Researcher: An arginine near the end of a helix, touched by both antibody chains, marks this site on the photolyase/cryptochrome alpha/beta domain of Arabidopsis thaliana cryptochrome-1.

The target is: GCSIVWFRRDLRVEDNPALAAAVRAGPVIALFVWAPEEEGHYHPGRVSRWWLKNSLAQLDSSLRSLGTCLITKRSTDSVASLLDVVKSTGASQIFFNHLYDPLSLVRDHRAKDVLTAQGIAVRSFNADLL

The starting antibody Fv is: VH: EVQLVQSGAEVKKPGASVKVSCKASGYNIKKYILHWVRQAPGQGLEWIGGILPILGVTKYRRKFQGRVTMTADTSTSTVYMELSSLRSEDTAVYYCTRPLPLLDPRSGGYWGQGTLVTVSS VL: DVQVTQSPSSLSASVGDRVTITCRSSQSIESIKGLIHLSWYLHKPGKAPQLLIYGASNRASGVPDRFSGSGSGTDFTLTISSLQPEDFATYYCLQTTILSLTFGQGTKVEIK

Computed backbone of the complex, before any changes:
């Protein structure tokens, strides 16, 4: 099967341990879920969304040079979106770089629980702070 | 214009090693996967391995695992493939290549000129 | 590991013939936003391989329109609608994952 790389804040190819592991494992599906409501704050303004759109476009271009591309989804539930992508692609593994803030820790723990219950391997990686 | 220029032909004895270079021009080798492919006499094209320098990853076909090493020197835009413990069946033309233009037609379909490696006693 | 099988292994044809070569992958080749990681190459002795078709159906720059590719999933086809003298060569399908390539065993197209 293929692997999903779940991009959150690490919208880059360089210095990306999750992406490196996924590329070695086989086919890669790169996924970004736009879920601003999960952050529990005011919706971002046009300038912030403009920068995100440009960052996603640059990431997509870089991924296409590697033989894959970026899938973007708008959602109110990132974990549900992950599960939907797994079911539609037949992915067997999910890779992401670890995040350390409380909201991300809760979400990532729930993602791990939901996905491992479906037989999907979930692997998180530390992004080194060199 | 993308070009891949390989080092010259080599004659080696069984048990030796060979290191073939592939100098790239016209693009940033850090950002693209470069593959090595060989063709032995009377045989089809055979993938040996690939390297993606920006992530520091390599992957080799299982039959070469343990005998092949691929490295990249981004300062000289050169990728190397070293094959050790050579046997007569390793006699082949070795190519470096960026073979696939997926969504960017300029991102693939490039091949080196080939390097003949002959392994004989 | 993915296996890719071409059929036939060789064929004899005359100039003007329609030629069809098939490529079957042991695993479904995933399509993401229309990206199908299947290509066709032409290879003549003494020359580097030449790209014909990428993304299963896209003709590479400078490739004549008599060459076409089709297919999805596990089954793919290269068609030469009217064979020309310069088309006698060995043809390979190529499947990729990001760091891995798998070539078919080749189809030699010979002049009758």
């Amino acid at each position: 099967g293929c692997s999903i790389v779940w991009f959150r804040r690490d919208l880059r190819v360089e210095d990306n341990p999750a992406l490196a592991a996924a590329v070695r494992a086989g086919p890669v599906i790169a996924l970004f879920v736009w879920a601003p409501e999960e952050e529990g704050h005011y919706h971002p303004g046009r300038v912030s969304r403009w920068w995100l759109k440009n960052s996603l476009a640059q990431l997509d271009s870089s991924l296409r040079s590697l033989g894959t591309c970026l899938i973007t989804k708008r959602s109110t539930d990132s974990v549900a979106s992950l599960l939907d992508v797994v079911k539609s692609t037949g992915a067997s593994q999910i890779f992401f770089n670890h995040l350390y803030d409380p909201l991300s820790l809760v979400r990532d723990h729930r993602a791990k629980d939901v996905l491992t219950a479906q037989g999907i391997a979930v692997r998180s990686f530390n992004a080194d702070l060199l | 214009e993308v070009q891949l220029v390989q080092s010259g032909a080599e004659v080696k004895k069984p048990g030796a090693s060979v290191k073939v270079s592939c100098k790239a021009s016209g693009y940033n080798i850090k950002k693209y996967i470069l593959h090595w492919v060989r063709q032995a006499p009377g045989q089809g094209l055979e993938w040996i391995g690939g390297i993606l320098p920006i992530l520091g990853v390599t992957k080799y076909r299982r039959k070469f695992q343990g005998r092949v090493t691929m490295t990249a020197d981004t300062s000289t835009s050169t990728v190397y493939m070293e094959l050790s413990s050579l046997r007569s069946e390793d006699t082949a033309v070795y190519y470096c290549t960026r073979p696939l233009p997926l969504l960017d037609p300029r991102s693939g379909g490039y091949w080196g000129q080939g390097t003949l490696v002959t392994v004989s006693s | 590991d993915v296996q890719v099988t071409q059929s036939p292994s060789s064929l004899s044809a005359s100039v003007g013939d329609r030629v069809t070569i098939t490529c079957r992958s042991s695993q479904s080749i995933e399509s993401i936003k229309g990206l199908i990681h299947l290509s066709w190459y032409l290879h003549k002795p003494g020359k580097a391989p030449q790209l014909l078709i990428y993304g299963a159906s896209n003709r590479a720059s400078g490739v004549p329109d008599r060459f076409s590719g089709s297919g999805s999933g596990t089954d793919f086809t290269l068609t030469i609608s009217s064979l020309q003298p310069e088309d006698f060569a060995t043809y390979y399908c190529l499947q990729t994952t990001i760091l891995s390539l798998t070539f078919g065993q080749g189809t030699k197209v010979e002049i009758k």

Modeller: Every structure and binding verdict here comes from computation, not experiment. Numbering is sequential along each chain; binder residues are labelled heavy or light, and the rest are the target's. Each variant is compared with the template, the best design so far.

Researcher: Heavy N28, in CDR-H1, has no stable target contact. How does heavy N28D change predicted affinity?

Modeller: It holds steady. The aspartate finds no partner either, so the template stays.

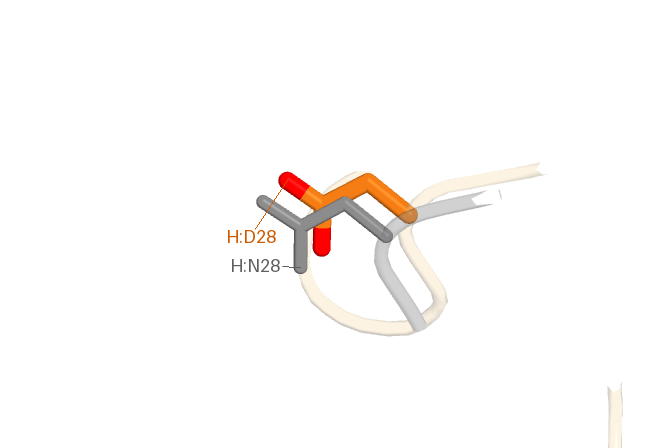
Heavy N28D, old side chain gray and new orange, with no target residue (blue elsewhere) near enough to draw. In every panel, a dashed line is a polar contact in that particular model; the discussion ignores those that don't recur across predictions.

Researcher: Light L99, in CDR-L3, rests against V23 and R24. Does light L99Y do anything to binding?

Modeller: Yes, it greatly weakens predicted binding. No reliable pose emerges, so I can only infer that the ring is too bulky to sit against this helix.

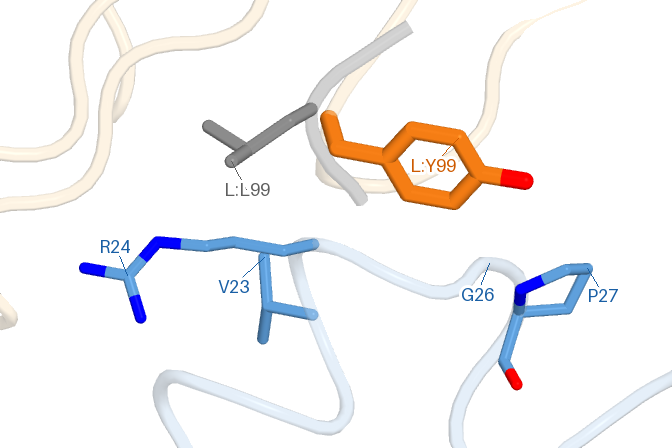
Light L99Y with target V23, R24, G26 and P27.

Researcher: Light I32, in CDR-L1, touches C69 and I71. True or false: light I32L strengthens binding.

Modeller: False; predicted binding is essentially unchanged. Leucine meets C2 instead, while light L35 gains contacts and light K33 loses some, apparently an even trade.

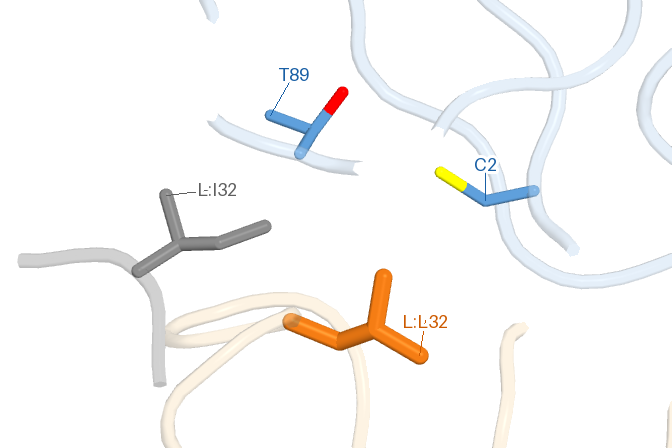
Light I32L with target C2 and T89, the old binder overlaid on the new pose.

Researcher: The backbone of heavy T58, in CDR-H2, hydrogen-bonds to R24. What is predicted for heavy T58D?

Modeller: Unchanged. Aspartate keeps that bond and adds a salt bridge to R24, whose benefit may be cancelled by the cost of shedding water.

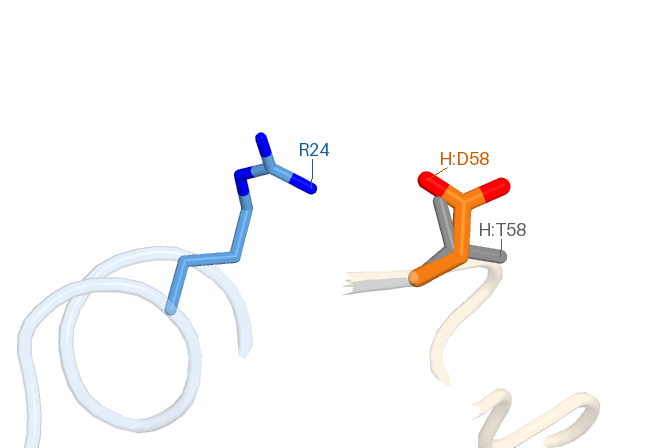
Heavy T58D with target R24.

Researcher: Heavy I54, in CDR-H2, lies against V13 and E14. What does heavy I54E do to affinity?

Modeller: Predicted affinity falls sharply. Glutamate touches the same residues but puts negative charge beside E14, which loses its salt bridge to heavy K30. Repulsion is the likely cause.

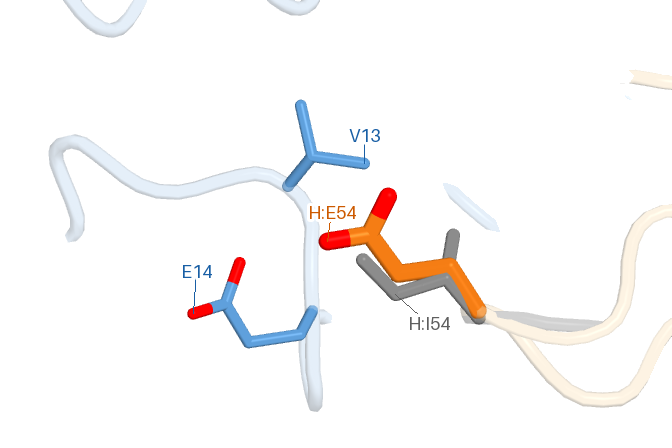
Heavy I54E with target V13 and E14.

Researcher: Heavy G108, in CDR-H3, makes no lasting target contact. Does heavy G108S matter at all?

Modeller: Yes, it weakens modelled binding. Serine also stays off the target, and the small shifts elsewhere don't explain the loss. The loop may need glycine's flexibility.

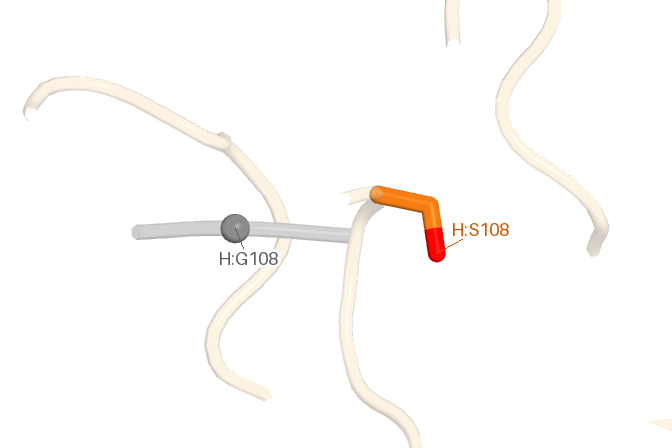
Heavy G108S, the old binder overlaid on the new pose, with no target residue near enough to draw.

Researcher: Heavy K59, in CDR-H2, hydrogen-bonds to the R24 backbone. True or false: heavy K59T strengthens binding.

Modeller: False; predicted binding gets much weaker. Threonine seems too short to reach, and light L99 also loses R24. New contacts from heavy G56 and heavy V57 don't compensate.

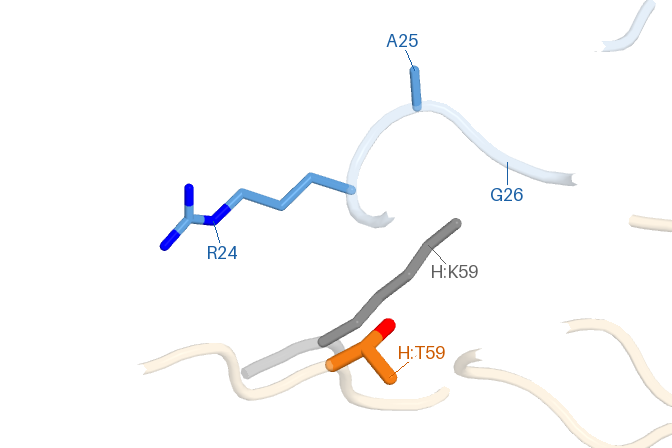
Heavy K59T with target R24, A25 and G26.

Researcher: Heavy L103, in CDR-H3, leans on R64. Give me a brief verdict on heavy L103Y.

Modeller: A slight predicted improvement, making this the template. Tyrosine still contacts R64, although light H37 loses its hydrogen bond to the G67 backbone. An aromatic ring may suit arginine's flat, charged group better.

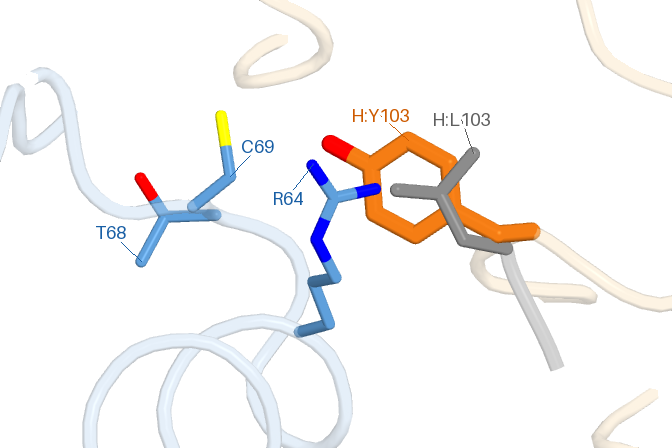
Heavy L103Y with target R64, T68 and C69.

Researcher: With heavy Y103 now against R64, how does affinity respond to heavy Y103F?

Modeller: Predicted affinity holds steady. Phenylalanine touches R64, G67, T68 and C69, and the light H37 bond returns. The ring seems to matter more than the hydroxyl. Tyrosine stays.

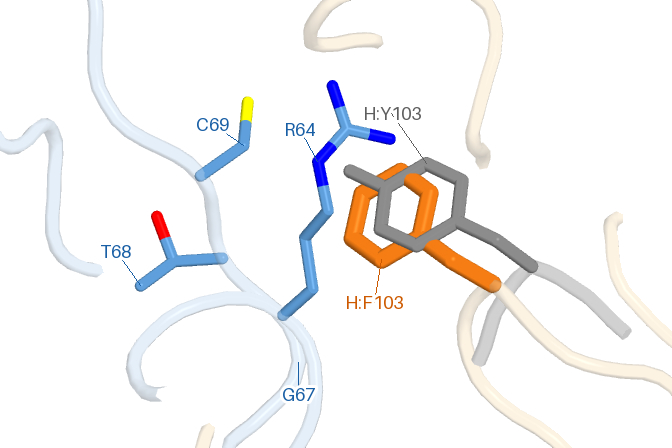
Heavy Y103F with target R64, G67, T68 and C69.

Researcher: Light K33, in CDR-L1, touches C69 in this template. Does light K33R affect binding?

Modeller: Not really, it's predicted to be neutral. Arginine keeps C69 and hydrogen-bonds to the L70 backbone, but sits near positively charged R64, which may offset the gain.

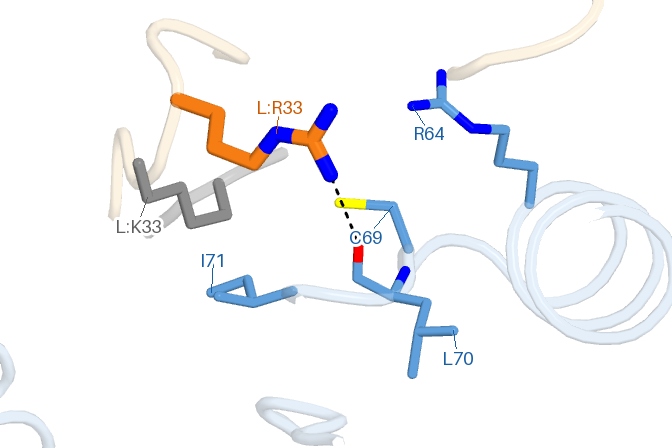
Light K33R with target R64, C69, L70 and I71.

Researcher: Heavy P101, in CDR-H3, has no consistent target contact. True or false: heavy P101S strengthens binding.

Modeller: True, predicted binding improves, and this becomes the template. Serine hydrogen-bonds to the R64 backbone. Proline cannot donate such a bond, and replacing it may also relax the loop.

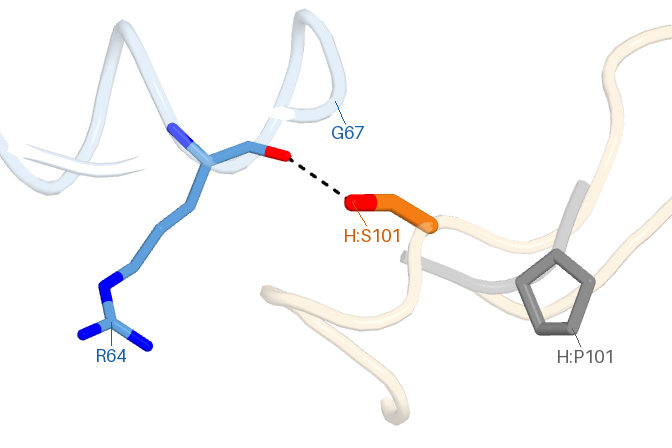
Heavy P101S with target R64 and G67.

Researcher: Light H37, in CDR-L1, now only grazes G67. A verdict on the predicted effect of light H37Y?

Modeller: Decline. Tyrosine likewise just brushes G67, and light I29 picks up P27, so the contacts leave the loss unexplained.

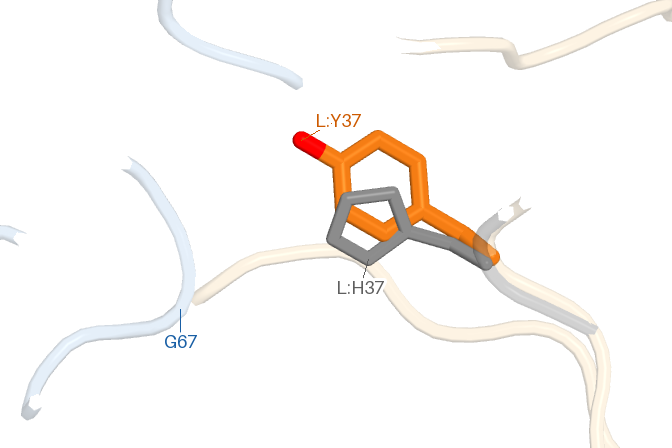
Light H37Y with target G67.

Researcher: Heavy K31, in CDR-H1, hydrogen-bonds through its backbone to S65. Where does heavy K31R take affinity?

Modeller: Predicted affinity stays level. Arginine preserves the bond and the charge, which probably explains it. Heavy I33 gains L66, while heavy T58 loses its bond to R24.

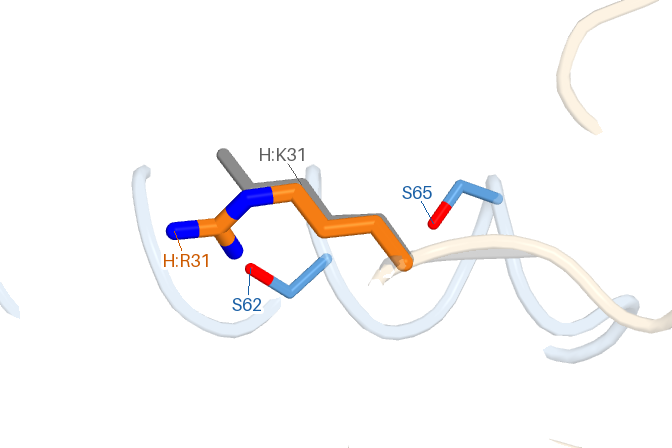
Heavy K31R with target S62 and S65.

Researcher: Heavy S101 bonds to the R64 backbone. Does heavy S101W make any difference?

Modeller: Yes, computed binding is far weaker. Tryptophan presses on L66 and G67 without that hydrogen bond, and heavy T58 loses its bond to R24. This spot apparently prefers something small and polar.

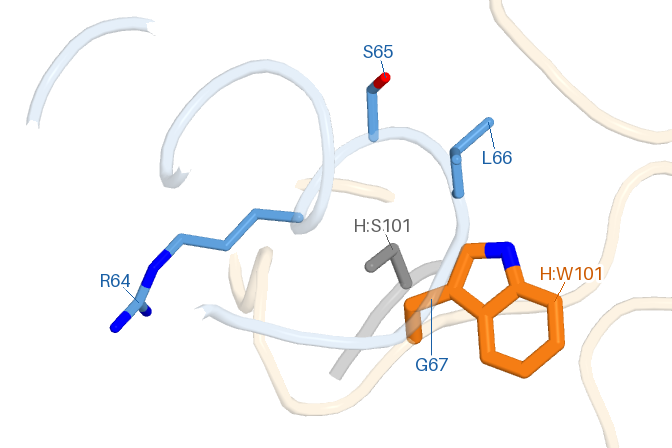
Heavy S101W with target R64, S65, L66 and G67.

Researcher: Heavy D104, in CDR-H3, has no regular partner on the target. True or false: heavy D104W strengthens binding.

Modeller: False; predicted binding is about the same. Tryptophan reaches S61 and R64, but heavy T58 loses its R24 bond and light I32 leaves I71, perhaps cancelling any benefit.

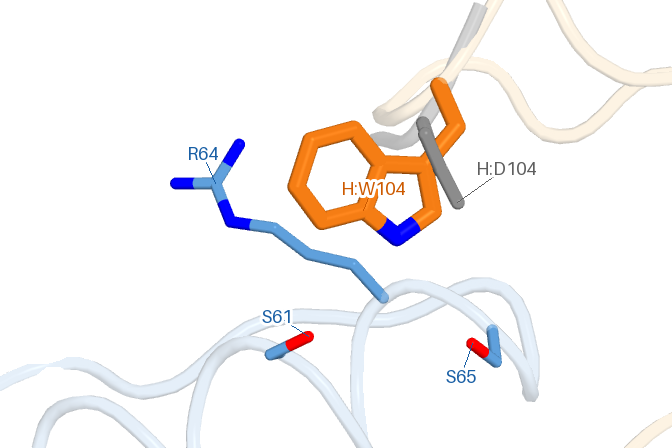
Heavy D104W with target S61, R64 and S65.

Researcher: Back to heavy K31 and its backbone bond to S65. Sum up heavy K31Y.

Modeller: A steep predicted decline. That bond survives, but heavy T58 and heavy K59 both lose theirs to R24. Since arginine is tolerated, the position may need a flexible, positive side chain.

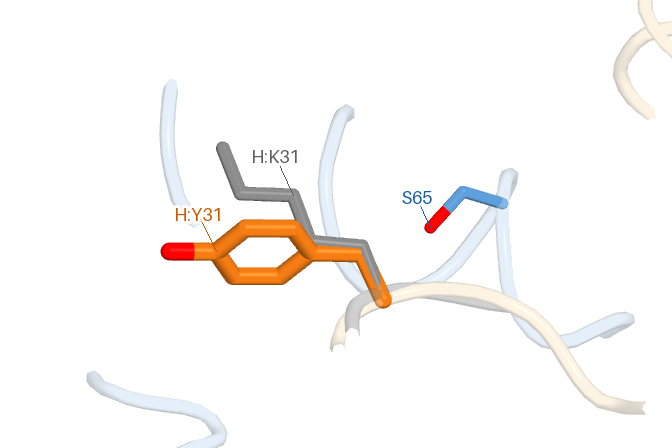
Heavy K31Y with target S65.

Researcher: Light E30, in CDR-L1, makes no stable target contact. What happens to affinity with light E30L?

Modeller: Predicted affinity rises, and the mutation joins the template. Leucine settles against P27 and I29, a nonpolar patch that probably suits it better than glutamate. Heavy S101 loses its R64 bond, so that bond may not be serine's whole contribution.

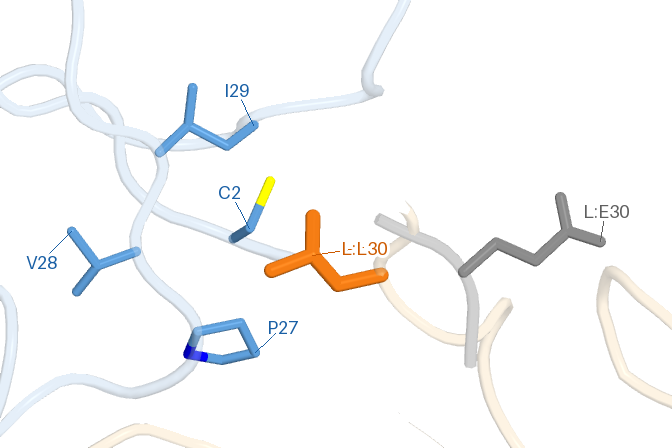
Light E30L with target C2, P27, V28 and I29.

Researcher: Which variant ranks highest overall?

Modeller: The one combining heavy L103Y, heavy P101S and light E30L. Its predicted binding is far better than the start's, with a confidently modelled interface.

Its sequence is: VH: EVQLVQSGAEVKKPGASVKVSCKASGYNIKKYILHWVRQAPGQGLEWIGGILPILGVTKYRRKFQGRVTMTADTSTSTVYMELSSLRSEDTAVYYCTRPLSLYDPRSGGYWGQGTLVTVSS VL: DVQVTQSPSSLSASVGDRVTITCRSSQSILSIKGLIHLSWYLHKPGKAPQLLIYGASNRASGVPDRFSGSGSGTDFTLTISSLQPEDFATYYCLQTTILSLTFGQGTKVEIK

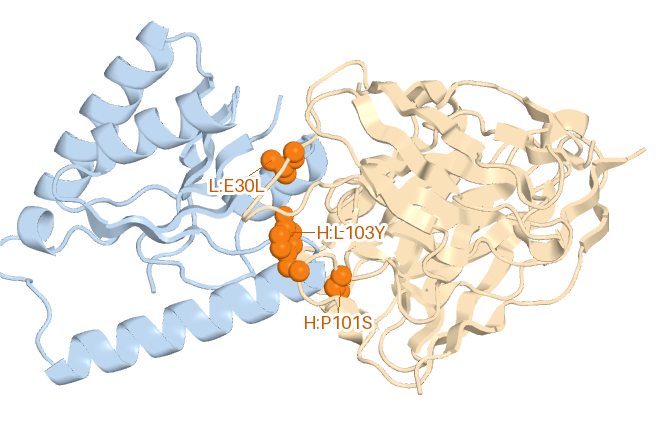
The final complex, target pale blue and binder pale orange, with side chains that differ from the start as orange spheres.

Researcher: So what does this target want from a binder?

Modeller: Along V13 to R24, the predictions favor aliphatic side chains at heavy 54 and light 99, and a lysine at heavy 59 to reach the R24 backbone. Heavy L55 and light I98 add nonpolar contacts and heavy K30 pairs with E14, though no variant tests them. Around R64, they favor small, polar serine at heavy 101 and, slightly, an aromatic ring at heavy 103. Against P27 and I29, they favor leucine at light 30.

They disfavor negative charge beside E14, a short side chain at heavy 59, serine in place of heavy G108, and large aromatics at heavy 31, heavy 101, light 37 and light 99. An extra salt bridge or broader contact does not by itself ensure better predicted binding.